Editing a minibinder against a hydroxymethylpyrimidine kinase

We begin with a helical minibinder of 64 residues, modelled with its third helix lying across a bifunctional hydroxymethylpyrimidine kinase/phosphomethylpyrimidine kinase from Actinomycetes. The structures and outcomes here are a model's predictions, likely but never verified by experiment.

The target: MSSSAPAIPNVLSIASTDPTGGAGIQADLKSFSAFGAYGMCVVTALVAQNTQGVREIHAPPVSFLRAQLDAVSDDVRVDAVKTGMLGTASIIETITSWWEGTYPEGERPALVVDPVMIATSGDRLLEKDAERALITFLNHADLITPTPRSSHCW

The starting design: MKELIEIAEKADSDNGLELAQYIYPRLTPRQQYLFIASYAQRVENGEDPKQVIIDFLRFLFANQ

The two are predicted to dock like this:
Amino acid sequence: MSSSAPAIPNVLSIASTDPTGGAGIQADLKSFSAFGAYGMCVVTALVAQNTQGVREIHAPPVSFLRAQLDAVSDDVRVDAVKTGMLGTASIIETITSWWEGTYPEGERPALVVDPVMIATSGDRLLEKDAERALITFLNHADLITPTPRSSHCW
Amino acid sequence: MKELIEIAEKADSDNGLELAQYIYPRLTPRQQYLFIASYAQRVENGEDPKQVIIDFLRFLFANQ
């Protein structure tokens, strides 16, 4: 056993919800707690889903997303950030703007990004905008999780 | 680091969280931050926890 306690990491999940607890901020907070981390979350969308699929999505305006991000960073030292499914270009751009404005290079939290392409509810131009925004945001990532092979099968 | 990879490769695949909790305190603080965040996302994506741990350790080794 260590004779000194390590600092408790403050870990932020930026993701949507899963009311069944298997994904999203619910799963993230459980996982962070399993390692003794102080878990935090910023909600990008409320998603009525279960293991069988998505039924309904309710996304607040990005101004509310920014308000949540600012509420965390104004008060808490963040050691790590994990992003899940981000949805739209406007969400990705909001997170990017917050990141760049809040953290100087070299003193930033560890950033892990899941680059899964997120279907938007808009046309193809919105999908291109989301992809471009994601690529820009990925430049900040310390680690990028691979795309799951089984996304088609289950 | 090579020793941790060998331990992970030999571990029972039925208990990935237990392996993760073994590996975690042996990481530096920065590595712990990366581990917590990446493990959470990859397991959430349905990947095998043991393989997630092995891949993470190999990432760290490659970036020494």

On that third helix, the binder's I36, A37 and A40 met a largely hydrophobic surface including the target's V11, F32 and V112. To one side, the binder's R30 formed a salt bridge with target D142. To the other, its Q41 and E44 engaged target K82. The binder's second helix helped cover the target's F35. Each mutant was made from the best design so far, the incumbent, and compared with it.

The first mutant changed S to D at position 38 and V to T at position 43. It came out ahead in the prediction and became the incumbent. The binder's serine had touched target V112 and L143, whereas the aspartate kept only L143. Position 43 made no lasting contact with either side chain. These contacts did not explain the gain, and neither edit could be credited alone.

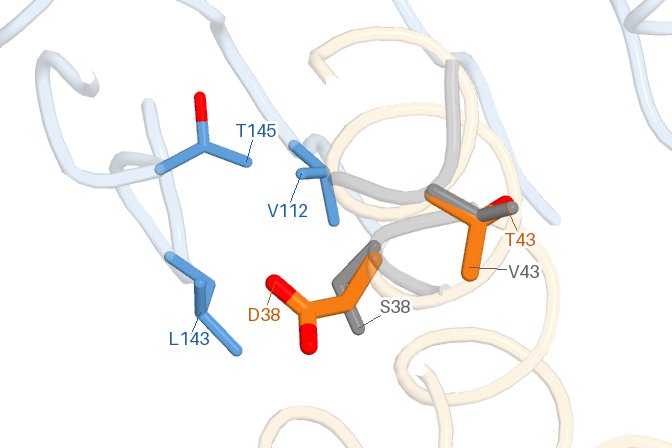
S to D at position 38 and V to T at position 43 near target V112, L143 and T145, with old side chains gray, new ones orange and target residues blue. Only one of the repeated predictions is pictured each time, with dashes for its possible hydrogen bonds; a bond that most other predictions lack is treated as absent in the text.

Next came A to Y at position 40, and the predicted effect was strongly negative. The binder's alanine had rested against target F32, but with tyrosine the model could not place the binder reliably. The likely reason was that a large ring did not fit where a methyl group had sat.

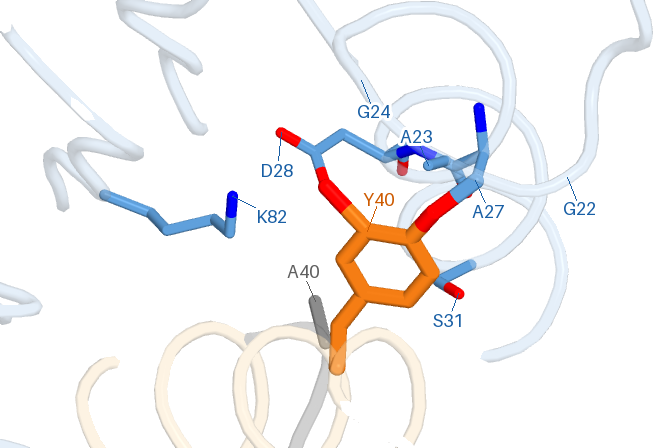
A to Y at position 40, with target D28, S31 and K82.

Changing Q to M at position 32 and Q to W at position 41 left the mutant far behind in the prediction. No dependable binding arrangement emerged. The binder's Q32 had been free of the target, while its Q41 had hydrogen-bonded to target K82 and D114. A bulky tryptophan could hardly reproduce those bonds, making it the likelier culprit.

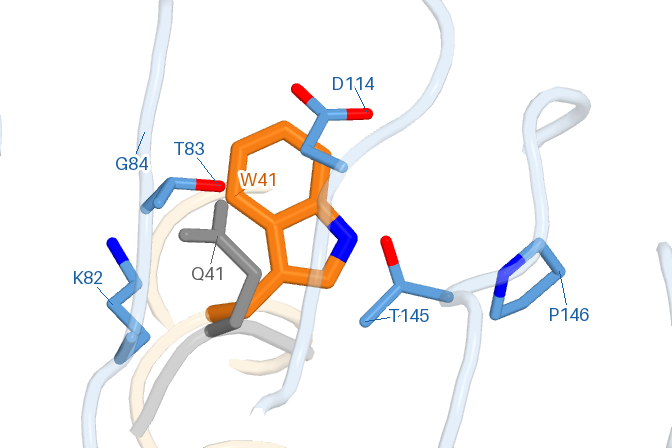
Q to W at position 41, with target K82, D114 and T145.

With L to P at position 34 and E to H at position 47, the predicted effect was negative. Proline kept the leucine's contact with target A110. Histidine still touched target P148, and added T147 and a hydrogen bond to the backbone of P146. However, the binder's R30 lost its hold on target R108, A110 and D142. A proline inside the helix may have distorted that end.

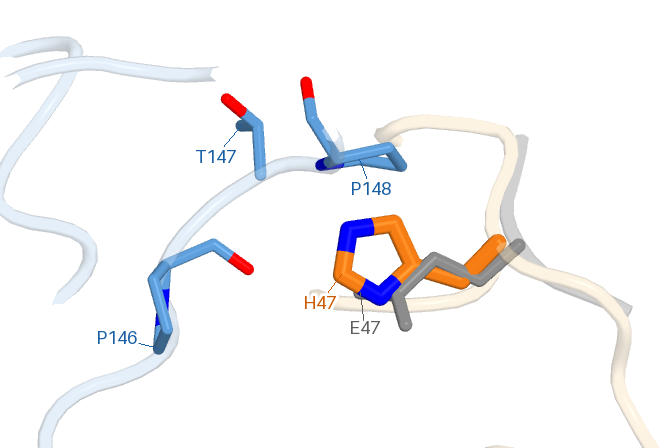
E to H at position 47, with target P146, T147 and P148.

The edit D to A at position 14 left the prediction essentially level, and the incumbent stayed. Neither side chain in this binder loop engaged the target consistently, so the charge there apparently mattered little.

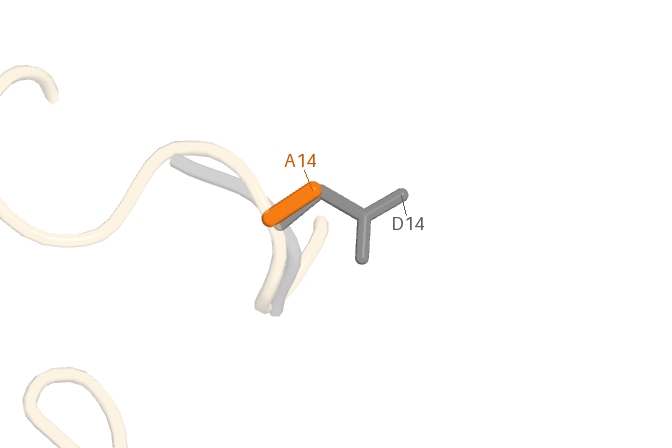
D to A at position 14, with no target residue near enough to draw.

The mutant with Y to M at position 33 and I to N at position 36 came out far behind in the prediction. Methionine kept target D79 but let go of P9. The binder's isoleucine had reached target P9, V11, F32 and F35, while asparagine reached only V11. Putting a polar amide into that hydrophobic patch plausibly caused much of the loss.

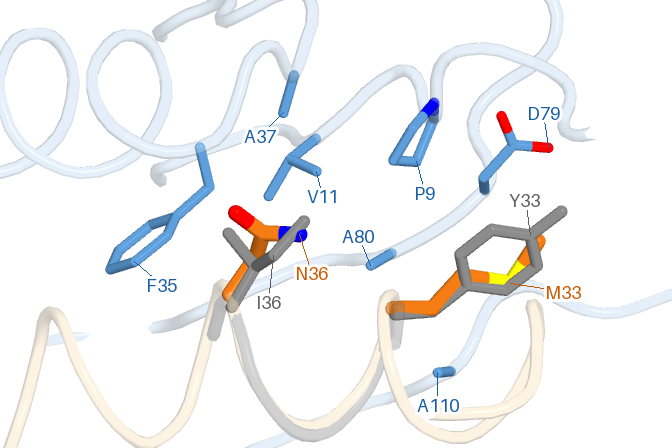
I to N at position 36 and Y to M at position 33, with target P9, V11, F35 and D79.

Then came Y to R at position 24 and A to R at position 40, with a strongly negative predicted effect. The original side chains had lain against target F35 and F32, respectively, and the mutant's placement was uncertain. Either long, charged replacement could have been responsible, though crowding at position 40 would agree with the tyrosine result.

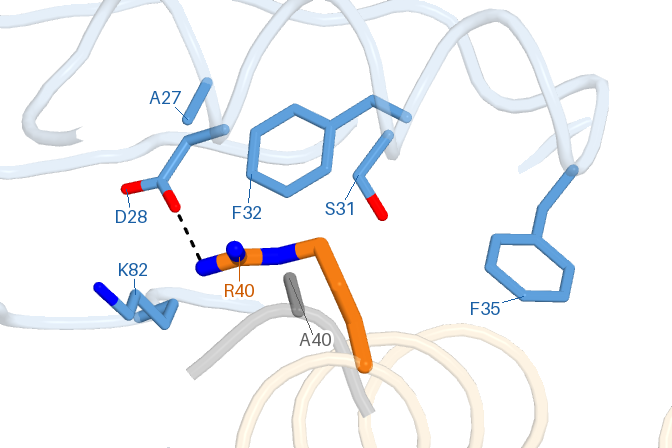
A to R at position 40, with target D28, S31, F32 and K82.

A mutant combining F to L at position 35, A to V at position 37 and R to A at position 42 fell far behind in the prediction. The binder's leucine still met the target's F35, and valine added target V81 to the alanine's K82 and V112. Shortening the arginine gave up target T145 and P146, and the binder's Q41 lost its hydrogen bond to target D114. The helix may have shifted, but the blame could not be divided.

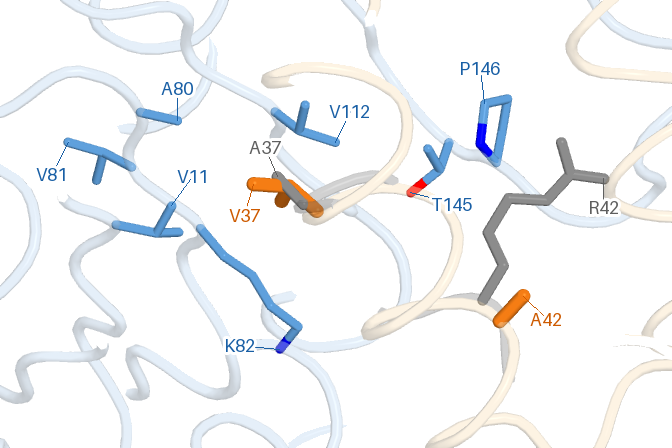
A to V at position 37 and R to A at position 42, with target V81, K82, V112, T145 and P146.

For A to R at position 37, E to D at position 44 and E to F at position 47, the predicted effect was strongly negative. The model settled on no trustworthy complex. The binder's A37 had sat against target K82 and V112, where arginine would probably be cramped and near a like charge. The other edits may also have disturbed the binder's E44 salt bridge to target K82 and its E47 contact with target P148.

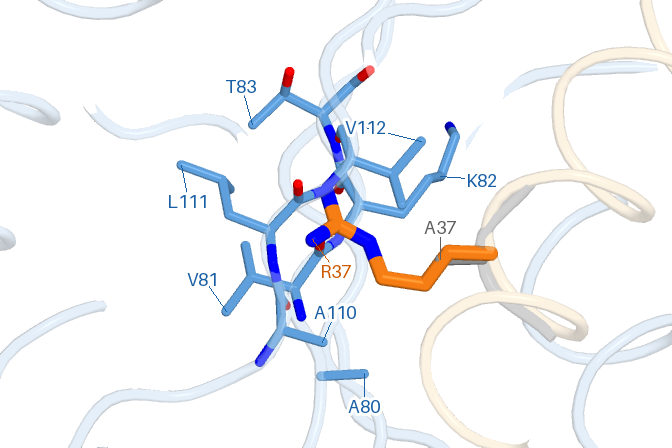
A to R at position 37, overlaid on the incumbent's pose, with target V81, K82 and V112.

Together, A to G at position 37, E to V at position 47 and F to L at position 56 made little difference to the prediction, and were not kept. Glycine only grazed target K82 and V112, valine left target P148, and leucine only brushed target L143. The binder's L34 picked up L143, perhaps compensating. Less bulk at position 37 seemed tolerable, at least in this company.

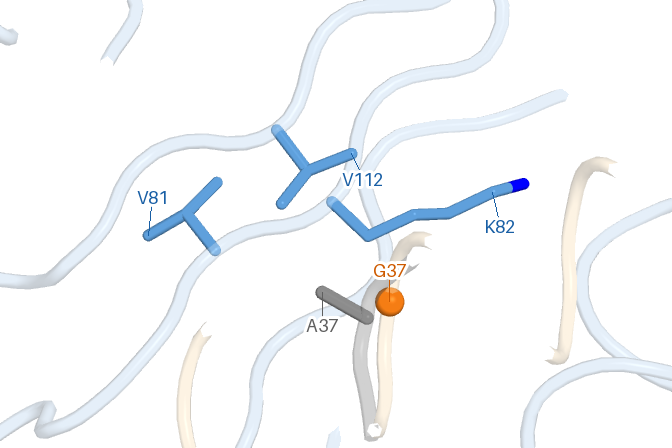
A to G at position 37, with target V81, K82 and V112.

The edits K to A at position 10, Y to R at position 33 and D to E at position 48 came out about even in the prediction, so the incumbent stood. Only position 33 touched the target, and there arginine kept D79 while trading P9 for A80. The binder's R30 slipped from target R108 and A110 without evident net cost, suggesting some freedom at this edge.

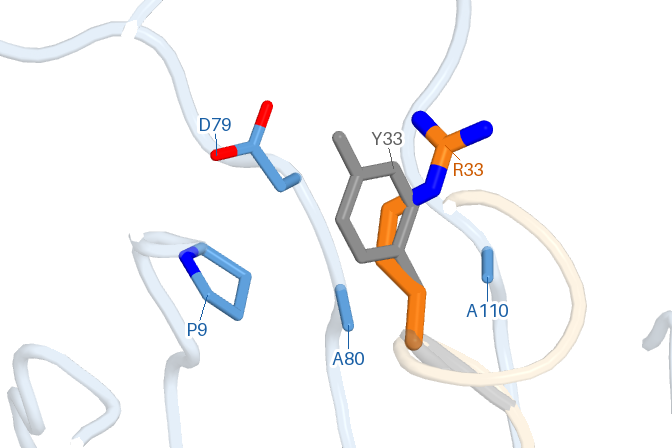
Y to R at position 33, with target P9, D79 and A80.

On its own, A to V at position 37 came out behind in the prediction. Valine again added target V81, but the binder's A40 left target F32. Its E44 also lost target A23 and exchanged a hydrogen bond to the backbone of G24 for one to D28. I would infer that the branched side chain nudged the helix out of its seat, so an added contact did not mean a better fit.

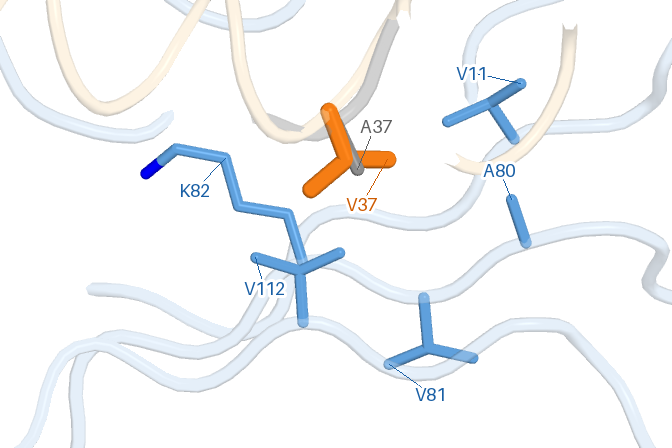
A to V at position 37, with target V81, K82 and V112.

The predicted effect of A to D at position 40 was negative. Aspartate kept target F32 and gained a hydrogen bond to target S31 and a salt bridge with K82. But it also sat close to the target's negatively charged D28, and the binder's A37 lost K82. Repulsion and the cost of burying a charge in tight quarters probably outweighed the new bonds.

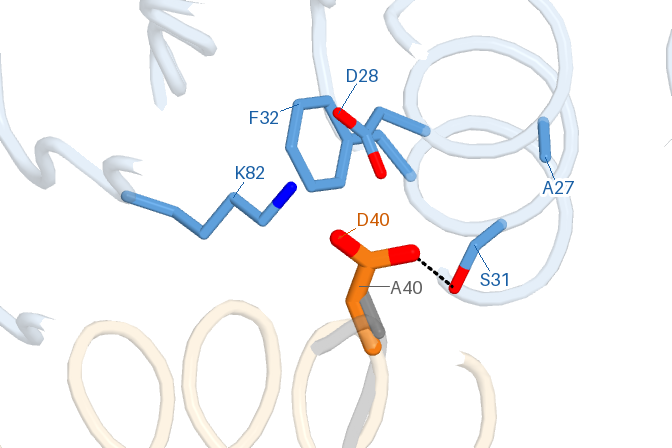
A to D at position 40, with target D28, S31, F32 and K82.

With L to I at position 17, A to S at position 20 and A to E at position 37, the mutant landed far behind in the prediction. Its position on the target was unresolved. The binder's L17 had only skimmed target A34 and F35, and its A20 had leaned on that same phenylalanine. Glutamate fitted the pattern of larger residues faring poorly at position 37, though the other edits may have contributed.

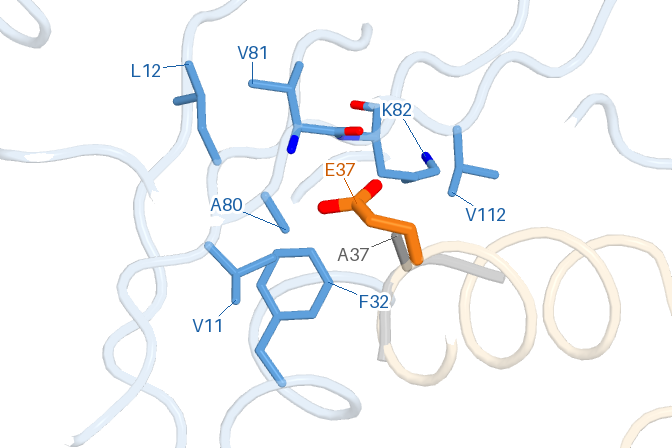
A to E at position 37, overlaid on the incumbent's pose, with target V11, K82 and V112.

For Y to H at position 33, the predicted effect was positive, and this mutant became the incumbent. Histidine touched target P9 and D79, as tyrosine had, while the binder's I36 lost P9. The contacts offered no clear explanation, although a smaller polar ring may have suited the space beside the acidic D79.

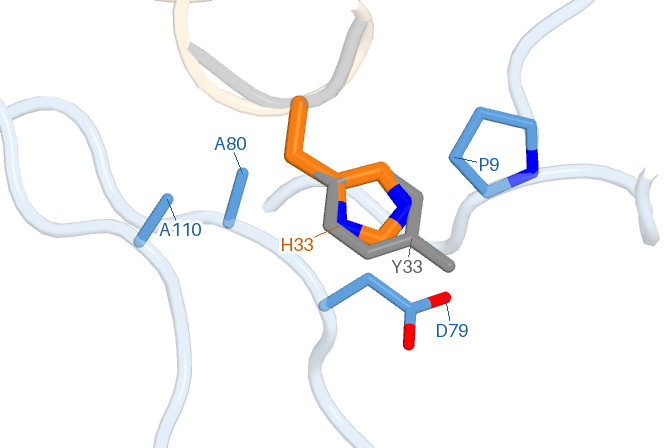
Y to H at position 33, with target P9, D79, A80 and A110.

Changing R to H at position 42, E to D at position 44 and F to Y at position 56 had a strongly negative predicted effect. Histidine kept target T145 but lost P146. Aspartate preserved the salt bridge to target K82 but lost A23, and tyrosine stayed on target L143. The binder's Q41 gave up its hydrogen bond to target D114 and found the backbone of T83. The shorter side chains may have unsettled this polar network.

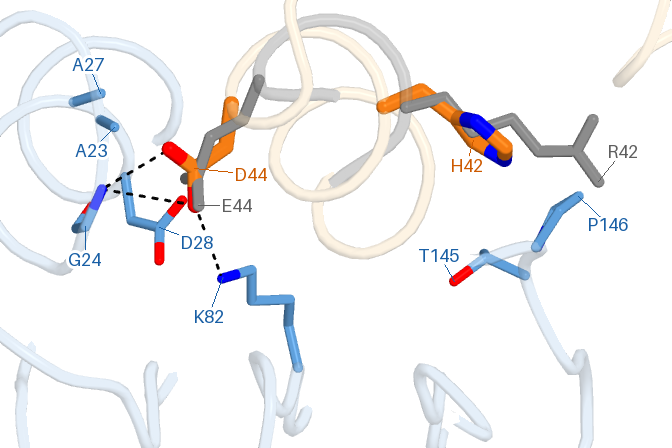
E to D at position 44 and R to H at position 42, with target A23, K82, T145 and P146.

The pair Y to D at position 24 and R to F at position 30 came out far behind in the prediction. The model found no convincing way to seat this mutant. Aspartate removed the ring that had lain against target F35, and phenylalanine could not replace the arginine's salt bridge to target D142. Either loss might have been enough.

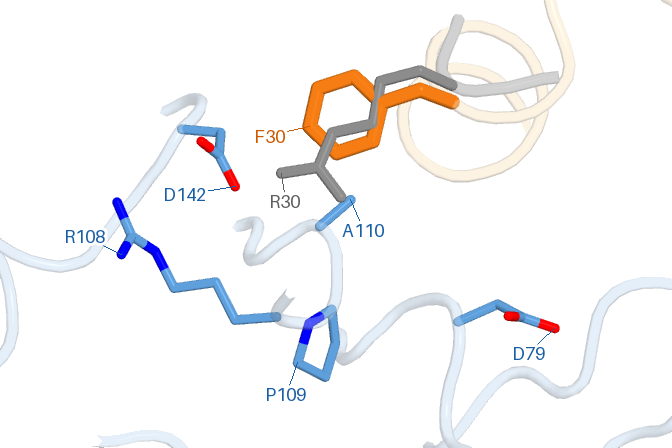
R to F at position 30, overlaid on the incumbent's pose, with target R108, A110 and D142.

The mutant with N to K at position 15, F to L at position 35 and I to V at position 53 came out ahead in the prediction and became the incumbent. Only position 35 contacted the target, with leucine taking over against the target's F35. The binder's I36 regained target P9, while its Q21 drew away from target F35. The source of the gain was unclear, but leucine at position 35 was evidently compatible with a favorable prediction.

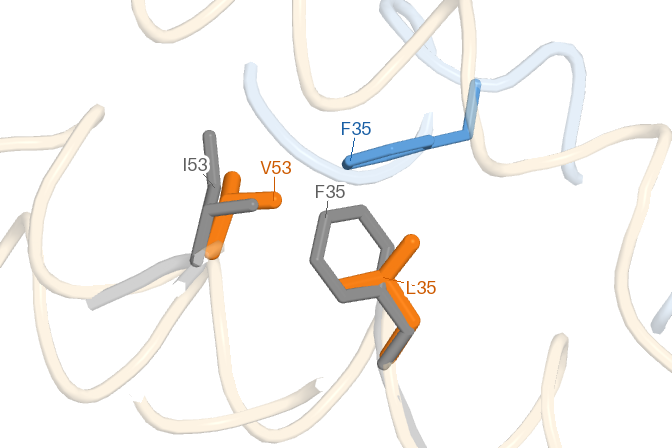
F to L at position 35 and I to V at position 53, with the target's F35.

That mutant was the overall best, far ahead of the start in the prediction and with a confidently modelled interface. It carried K15, H33, L35, D38, T43 and V53, and in its final model the binder's H33 also hydrogen-bonded to the backbone of target D79.

The final design: MKELIEIAEKADSDKGLELAQYIYPRLTPRQQHLLIADYAQRTENGEDPKQVVIDFLRFLFANQ

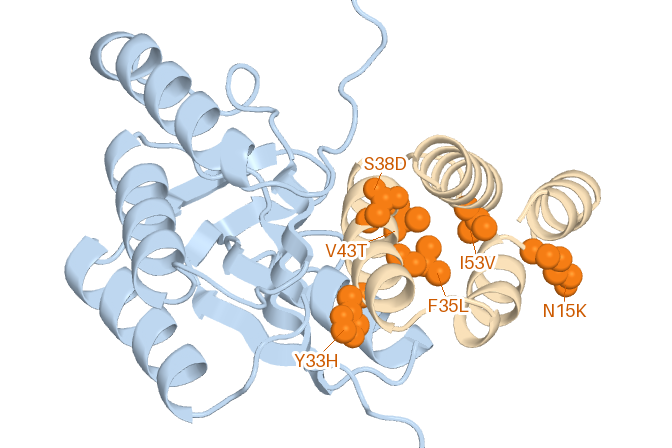
The final complex, with the target pale blue, the binder pale orange and side chains that differ from the start as orange spheres.

So what did this target want? The predictions favored a closely seated helix with alanine at binder positions 37 and 40, facing target V112 and F32. They favored a hydrophobic core around the target's F35, built from the binder's I36, Y24 and a nonpolar residue at position 35. At the edge, they preferred histidine to tyrosine at binder position 33, beside target D79.

The favored designs also kept the binder's R30 for target D142, Q41 for K82 and D114, R42 for T145 and P146, and E44 for K82, although none of these was tested alone. The clearest thing to avoid was added bulk or charge at binder positions 37 and 40, even when it brought new contacts. On weaker evidence from combined edits, the predictions also discouraged a polar residue at position 36, a charge at position 24 and proline within the main helix.